Engineer: How does a small helical binder grip a surface that mixes exposed hydrocarbon, charged side chains and a glycine-rich turn offering little but backbone? That is the problem on this winged helix-turn-helix domain-containing protein from Halorussus.

The target sequence is: MTSETDSERTDDEGLACVSACSPSAKLVYKLLEYRGRRSQSELIADGGLSRDAVRSGVRSLEDCGVVVEYRDPGDARRKVYELTD

The starting minibinder, 92 residues long, is: SPELREITEEDEAKIRLYANLYLEVVLEEFESASPEEREAKKEEFLSRLRKSFENWFKNHRIRFSERARRFLRELLAEFRRRLEEAIRRLAQ

Backbone model:
């Protein structure tokens, strides 16, 4: 497990990057924070964001290093997103 | 219509959760915006929130009943009040 100091520095850098993102990206971040692991379809269903807004938001968060993408264990065609530590 | 369903307490709770998360984002945008930008952003965010709720009702096949209309109206009014309070506070 990483130390809390390392996690806090990583979180601070990521949060600073997220603060510069679009409102849609920030909302995606909040949904992942509250809901945990979500697919694109689930993020769309969670609220009123369009598919394009979710896709663009997830991309921005990945560029910030705060979101990881991997394949859903139950359906390898489905990508899921989760906040990094 | 025969395929529409009534809004439930669970629907209302989920919608309130979404609105609260959205409010957090909007308040951050206000802190970053200039005073002159805030009024226009307020109206933009209210319009987007209303559209999100209308899309929610459509996607979840919720009848736009008197209860649903009242819920939406009251929630949007509360959201507007909170944004106006935030703008006033930031102007001090």
């Amino acid at each position: 497990m990483t130390s809390e100091t390392d996690s806090e520095r990583t979180d601070d850098e990521g949060l600073a990057c997220v603060s510069a993102c679009s409102p849609s990206a920030k909302l995606v971040y909040k949904l992942l924070e509250y809901r945990g692991r979500r697919s694109q379809s689930e993020l769309i269903a969670d609220g009123g964001l369009s598919r394009d807004a979710v896709r663009s938001g997830v991309r921005s968060l990945e560029d910030c290093g705060v979101v990881v993408e991997y394949r859903d264990p139950g359906d390898a065609r489905r990508k899921v997103y989760e906040l990094t530590d | 219509s025969p395929e529409l369903r009534e809004i439930t307490e669970e629907d209302e709770a989920k919608i309130r959760l979404y609105a609260n998360l959205y409010l957090e984002v909007v308040l951050e945008e206000f802190e970053s915006a200039s005073p002159e930008e805030r009024e226009a952003k307020k109206e933009e965010f209210l319009s987007r929130l209303r559209k999100s709720f209308e899309n929610w009702f459509k996607n979840h096949r919720i009848r736009f009943s008197e209860r649903a209309r009242r819920f939406l109206r009251e929630l949007l009014a509360e959201f507007r009040r909170r944004l106006e309070e935030a703008i006033r506070r930031l102007a001090q």

Analyst: All structures and binding effects here are computed rather than measured, and they may be mistaken. The binder faces the target with helices 1 and 2. Each mutant is compared with the parent, the best design up to that point.

Engineer: What happens with S52Q, W56K and H60Y, all in helix 2?

Analyst: Together they are predicted to destabilize the complex. In the parent, binder S52 rests on target G48, W56 covers target D46 and G47, and H60 grazes target A45. The mutant has no dependable pose. Losing a flat ring over exposed backbone may hurt, but the mutations cannot be judged separately.

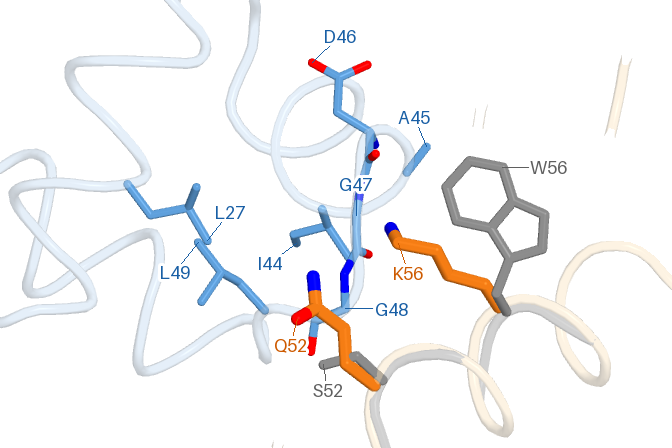
W56K and S52Q on the parent's pose near target D46, G47 and G48, with old side chains gray, new ones orange and target residues blue. The close-ups each come from a single predicted structure, whose polar contacts are dashed; the text goes by what most predictions agree on, which may be fewer bonds.

Engineer: And Y18R, in helix 1?

Analyst: Predicted binding is reduced. The binder's tyrosine lies against target L27 and G47, whereas the arginine mutant cannot be placed reliably. A charged group probably makes a poor neighbor for that leucine.

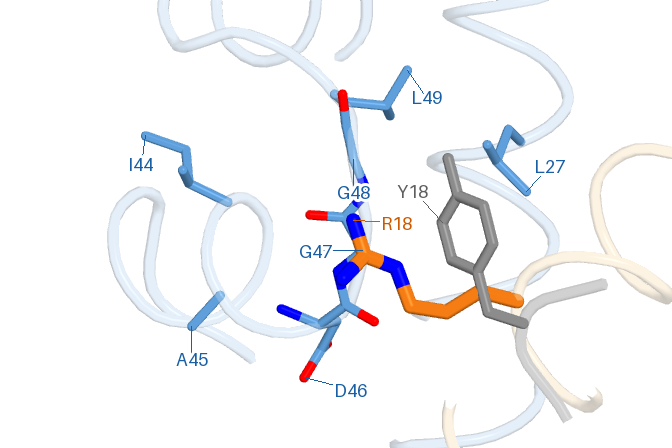
Y18R on the parent's pose, near target L27 and G47.

Engineer: What about Y22I and E29Q in helix 1, with S52L in helix 2?

Analyst: The modelled interface deteriorates. Binder Y22 only brushes target L27, E29 touches target P23 and forms a salt bridge with K26, and S52 meets target G48. The mutant's placement is uncertain. Neutralizing the glutamate is a plausible cost, though either other mutation could contribute.

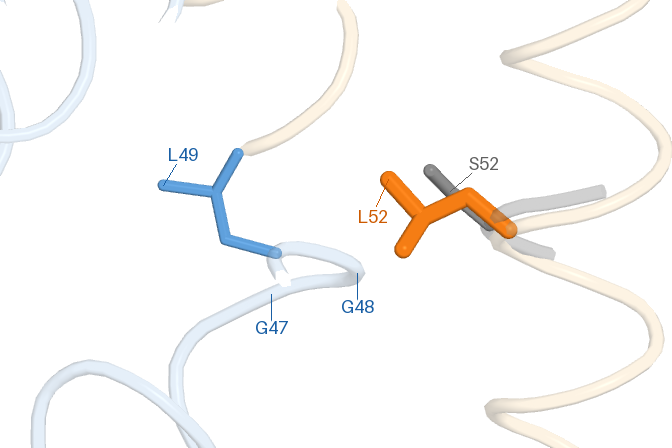
S52L on the parent's pose, beside target G47, G48 and L49.

Engineer: How do R48F, S52N and N59Q fare in helix 2?

Analyst: Predicted binding is greatly improved, and this mutant becomes the parent. Binder R48 hardly reaches target P23, but F48 nestles against P23, S24, L27 and L49, a largely nonpolar patch suited to an aromatic ring. Binder N52 keeps the contact with target G48. Where N59 had no lasting partner, the longer Q59 lies against target I44 and G48 and hydrogen-bonds to the backbone of L49.

The pose also shifts. Binder Y18 leaves target L27, meets D46 and hydrogen-bonds to R35. Binder L21 gains target Y34, while binder V25 loses target P23. The credit belongs to the set.

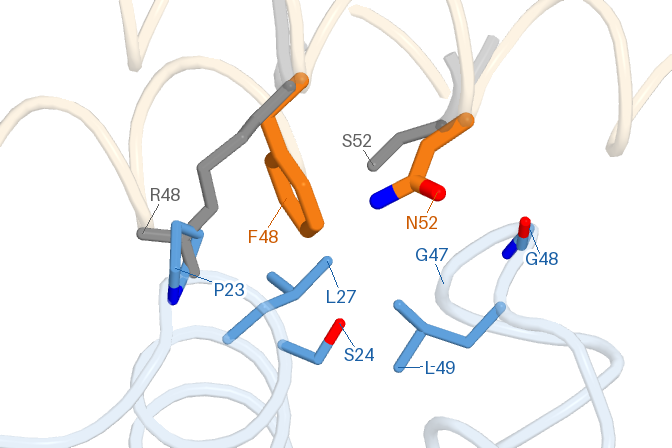
R48F and S52N near target P23, S24, L27, G48 and L49, with the old binder laid onto the new pose.

Engineer: What does L17A do in helix 1?

Analyst: It is predicted to destabilize the complex severely. Binder L17 leans on the ring of target Y34, and with alanine no convincing pose emerges. A methyl group is probably too short to cover that ring.

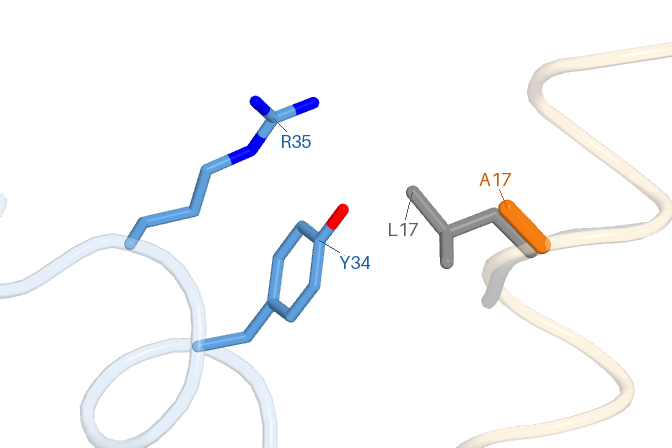
L17A on the parent's pose, near target Y34 and R35.

Engineer: And L21A in helix 1, combined with E44G and Q59L in helix 2?

Analyst: The modelled interface deteriorates sharply. Binder L21 contacts target Y34, E44 contacts target P23, and Q59 hydrogen-bonds to the backbone of target L49. The mutant's position is unresolved. Alanine removes bulk, glycine can loosen a helix, and leucine's side chain cannot hydrogen-bond, so there are several suspects.

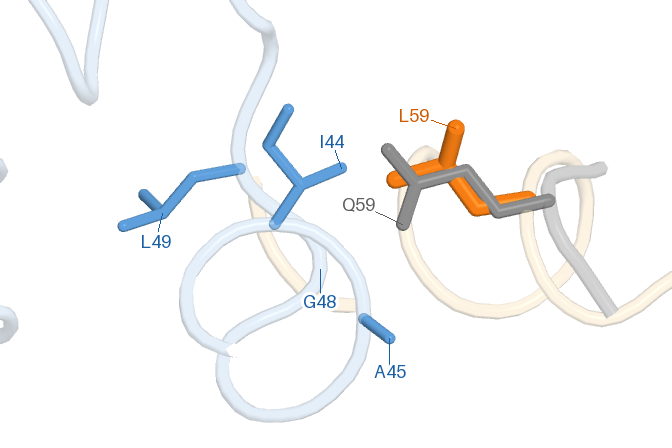
Q59L beside target I44, G48 and L49.

Engineer: What comes of V25L, in helix 1?

Analyst: It is predicted to stabilize the complex substantially and is carried forward. Both valine and leucine sit against target K26 and K30. Elsewhere, binder L21 gains contact with target K30, and binder N55 loses target G48. With the same partners at position 25, the explanation is an inference: leucine may fit the lysines' hydrocarbon stems better, and it favors a helix more than valine does.

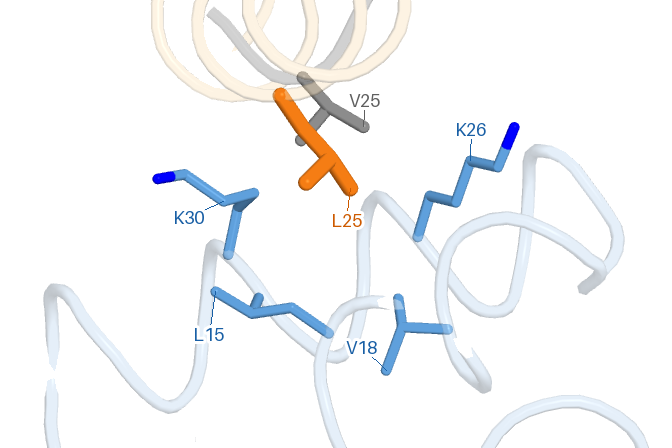
V25L beside target K26 and K30.

Engineer: And L25A at that same position?

Analyst: Predicted binding is greatly reduced. Binder L25 lies across target K26 and K30, while the alanine mutant has no trustworthy pose. Alanine also favors helices, so the preference for leucine over both smaller residues probably reflects its reach.

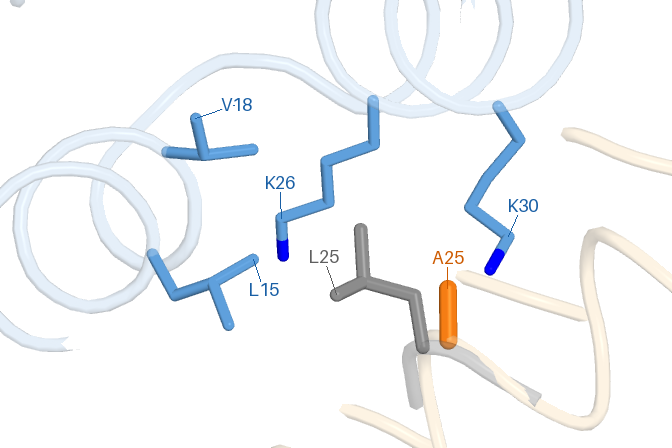
L25A on the parent's pose, near target K26 and K30.

Engineer: What is the effect of E24P, in helix 1?

Analyst: The modelled interface deteriorates badly. Binder E24 forms a salt bridge with target K30, and the mutant cannot be positioned with confidence. Proline removes the charge and lacks the backbone NH that a helix uses, so either effect could be responsible.

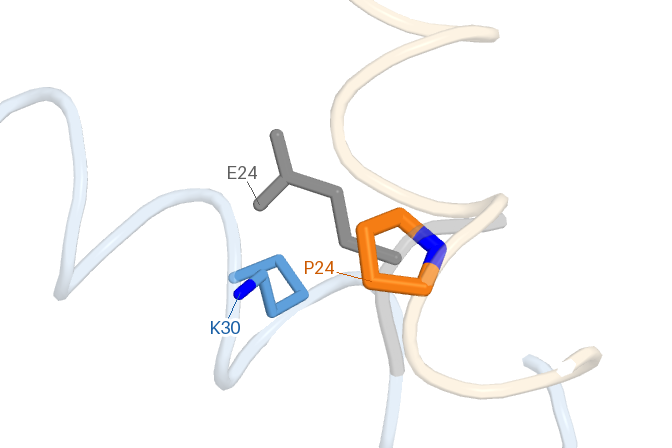
E24P near target K30.

Engineer: Suppose E24P comes with L21F in helix 1 and N52H in helix 2?

Analyst: That mutant is predicted to destabilize the complex heavily. In the parent, binder L21 touches target K30 and Y34, E24 pairs with target K30, and N52 hydrogen-bonds to the backbone of target G47. No reliable arrangement remains. Since E24P alone is so damaging in the model, this says little about the other mutations.

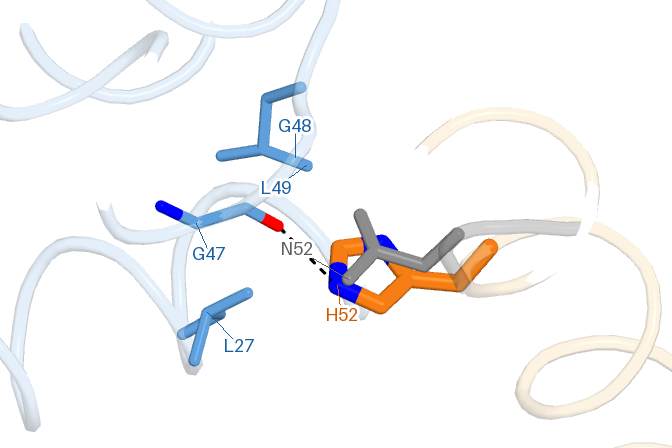
N52H near target G47, G48 and L49.

Engineer: How about Y18K and E24K in helix 1, plus E44I in helix 2?

Analyst: Predicted binding is sharply reduced. Binder Y18 rests on target L31 and D46 and hydrogen-bonds to R35, E24 pairs with target K30, and E44 touches target P23. The mutant's pose is in doubt. The new lysines could be repelled by target R35 and K30, but no mutation is isolated.

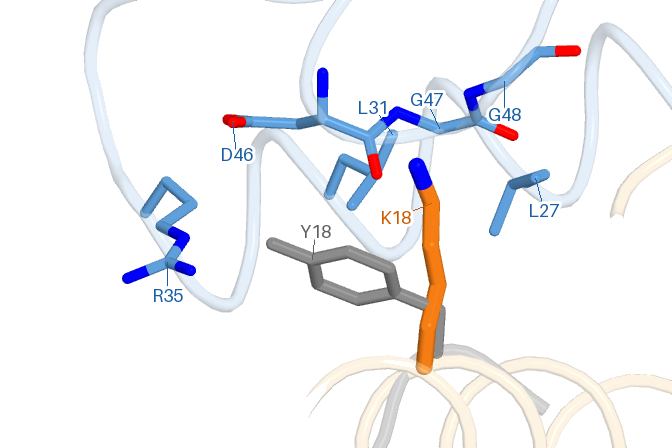
Y18K on the parent's pose, near target L31, R35 and D46.

Engineer: And Y18D and E29D in helix 1, with H60R in helix 2?

Analyst: The modelled interface deteriorates markedly, with no credible pose for the mutant. Binder Y18 gives up the ring that meets target L31 and D46. Shortening binder E29 may strain its contact with target S19 and its salt bridge to K26. Binder H60, which hydrogen-bonds to the backbone of target A45, is also replaced. Their shares of the loss are unknown.

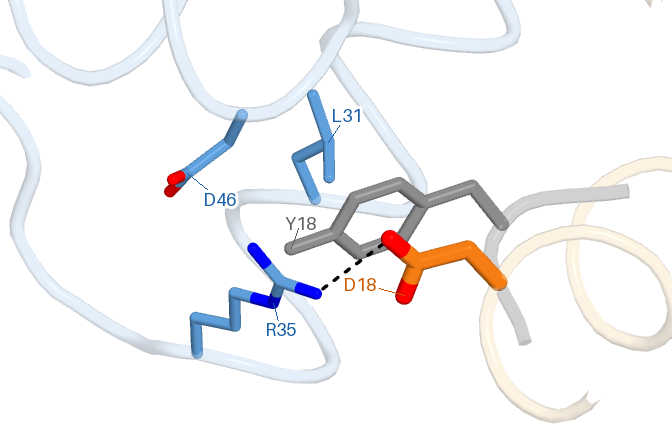
Y18D near target L31, R35 and D46.

Engineer: What does K41P do in helix 2?

Analyst: Predicted binding is much reduced. Binder K41 sits near the like-charged target K26, and proline makes no persistent target contact. Removing repulsion should help, so the contacts do not explain this. Proline may distort the helix.

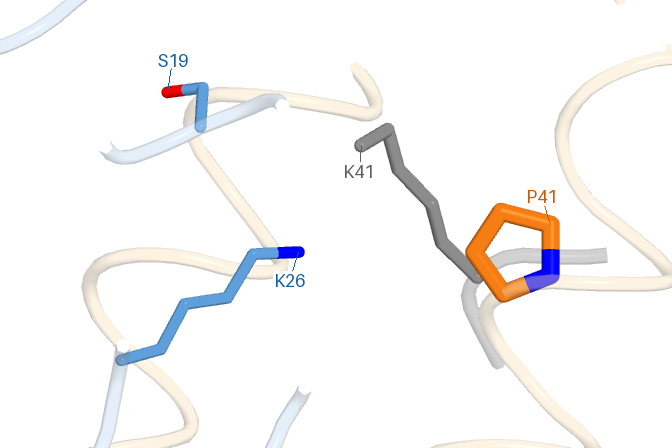
K41P near target S19 and K26.

Engineer: And L17S, in helix 1?

Analyst: It is predicted to destabilize the complex greatly. The binder's leucine covers target Y34, whereas serine holds no stable contact with the target. Together with the alanine result, this suggests that the position needs nonpolar bulk.

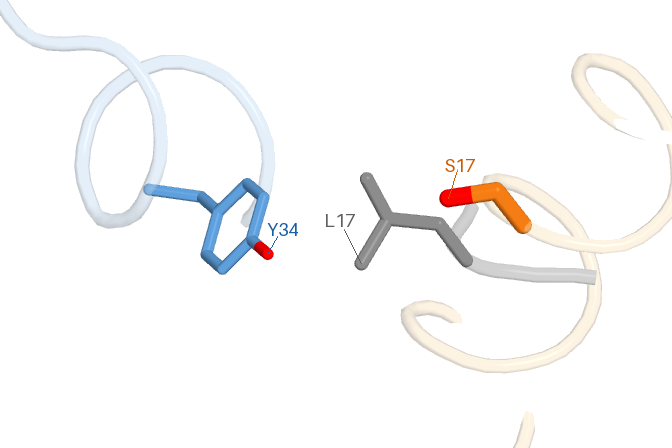
L17S beside target Y34.

Engineer: What about Y18M, in the same helix?

Analyst: The modelled interface improves, making this the parent. The binder's tyrosine contacts target L31 and D46 and hydrogen-bonds to R35, while methionine settles against target L27 instead. Binder H60 also loses its bond to the backbone of target A45. A flexible, nonpolar chain apparently suits that leucine well enough to outweigh the lost hydrogen bonds. This fits the poorer predictions for every mutant with a charge at position 18.

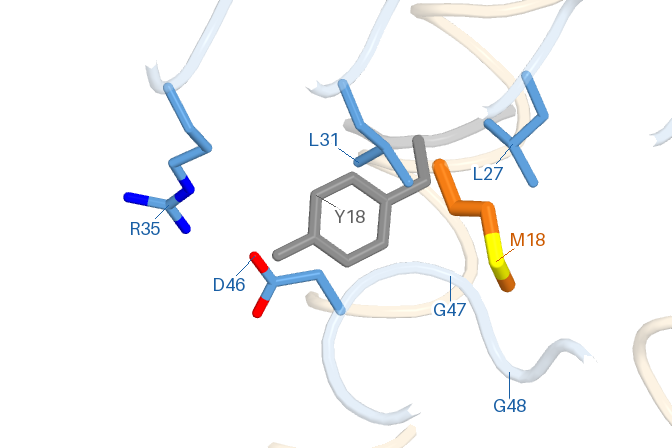
Y18M among target L27, L31, R35 and D46.

Engineer: How does W56Y compare, in helix 2?

Analyst: Predicted binding is essentially unchanged, so tryptophan stays. Binder W56 spans target G47 and G48, while tyrosine touches only G48. Either flat ring seems adequate over this stretch of exposed backbone.

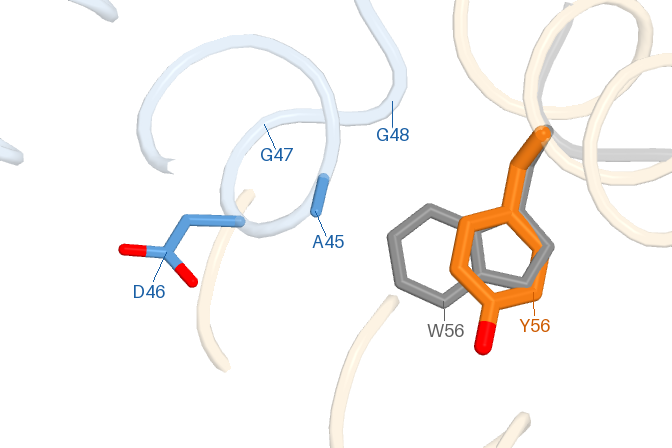
W56Y beside target G47 and G48.

Engineer: And E29R, in helix 1?

Analyst: This one is predicted to destabilize the complex strongly. Binder E29 touches and hydrogen-bonds to target S19 and forms a salt bridge with K26. With arginine, the binder's location becomes uncertain. Charge reversal probably turns attraction into repulsion. The earlier glutamine and aspartate mutants are consistent with a need for both charge and length, though they carry other mutations.

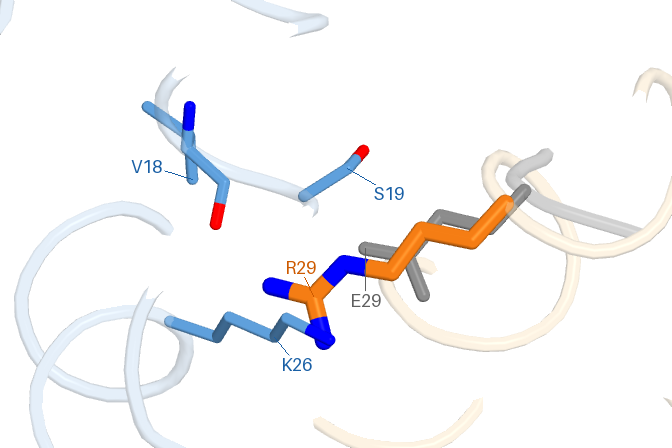
E29R on the parent's pose, near target S19 and K26.

Engineer: What happens with F48Q, in helix 2?

Analyst: Predicted binding is drastically reduced. Binder F48 contacts target P23, S24, L27 and L49, but glutamine retains only P23. Binder N52 also loses its hydrogen bond to the backbone of target G48. This single mutation supports the idea that the ring fills the nonpolar patch and steadies nearby contacts, as neither glutamine nor the original arginine appears to do.

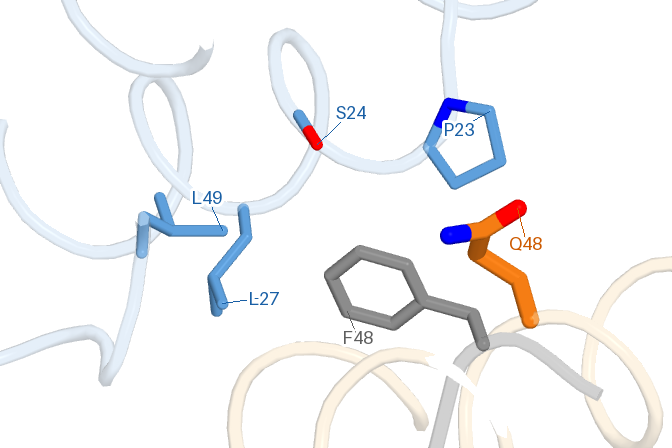
F48Q near target P23, S24, L27 and L49.

Engineer: Which design comes out best overall?

Analyst: The one carrying Y18M, V25L, R48F, S52N and N59Q. Its predicted binding is greatly improved over the start, and its interface is modelled with confidence.

Its sequence is: SPELREITEEDEAKIRLMANLYLELVLEEFESASPEEREAKKEEFLSFLRKNFENWFKQHRIRFSERARRFLRELLAEFRRRLEEAIRRLAQ

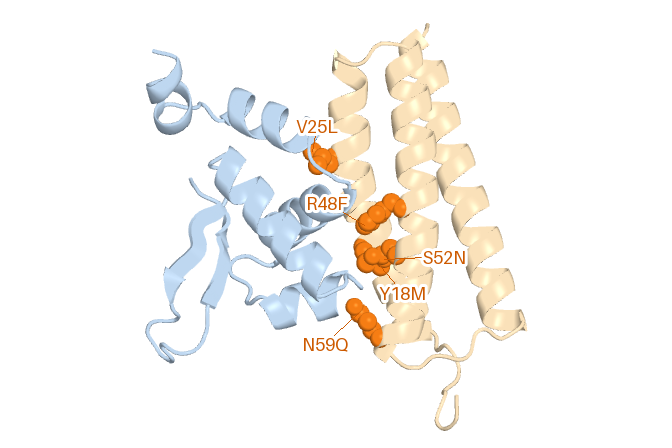
The final complex, with the target pale blue, the binder pale orange and side chains that differ from the start shown as orange spheres.

Engineer: So what does this target want from a binder?

Analyst: The predictions favor substantial nonpolar side chains at the main contacts. Binder F48 fills the patch around target P23, L27 and L49, and M18 also meets target L27. Binder L17 and L21 cover target Y34, while L25 lies along target K26 and K30. Glutamates at binder positions 24 and 29 complement those same lysines.

At the target's glycine turn, either tryptophan or tyrosine serves at binder position 56. The amides of binder N52 and Q59 hydrogen-bond to the target backbone from G47 to L49, although their individual value is untested.

The predictions argue against small residues at binder positions 17 and 25, charge at 18, positive charge at 29, polar replacements at 48, and proline at 24 or 41.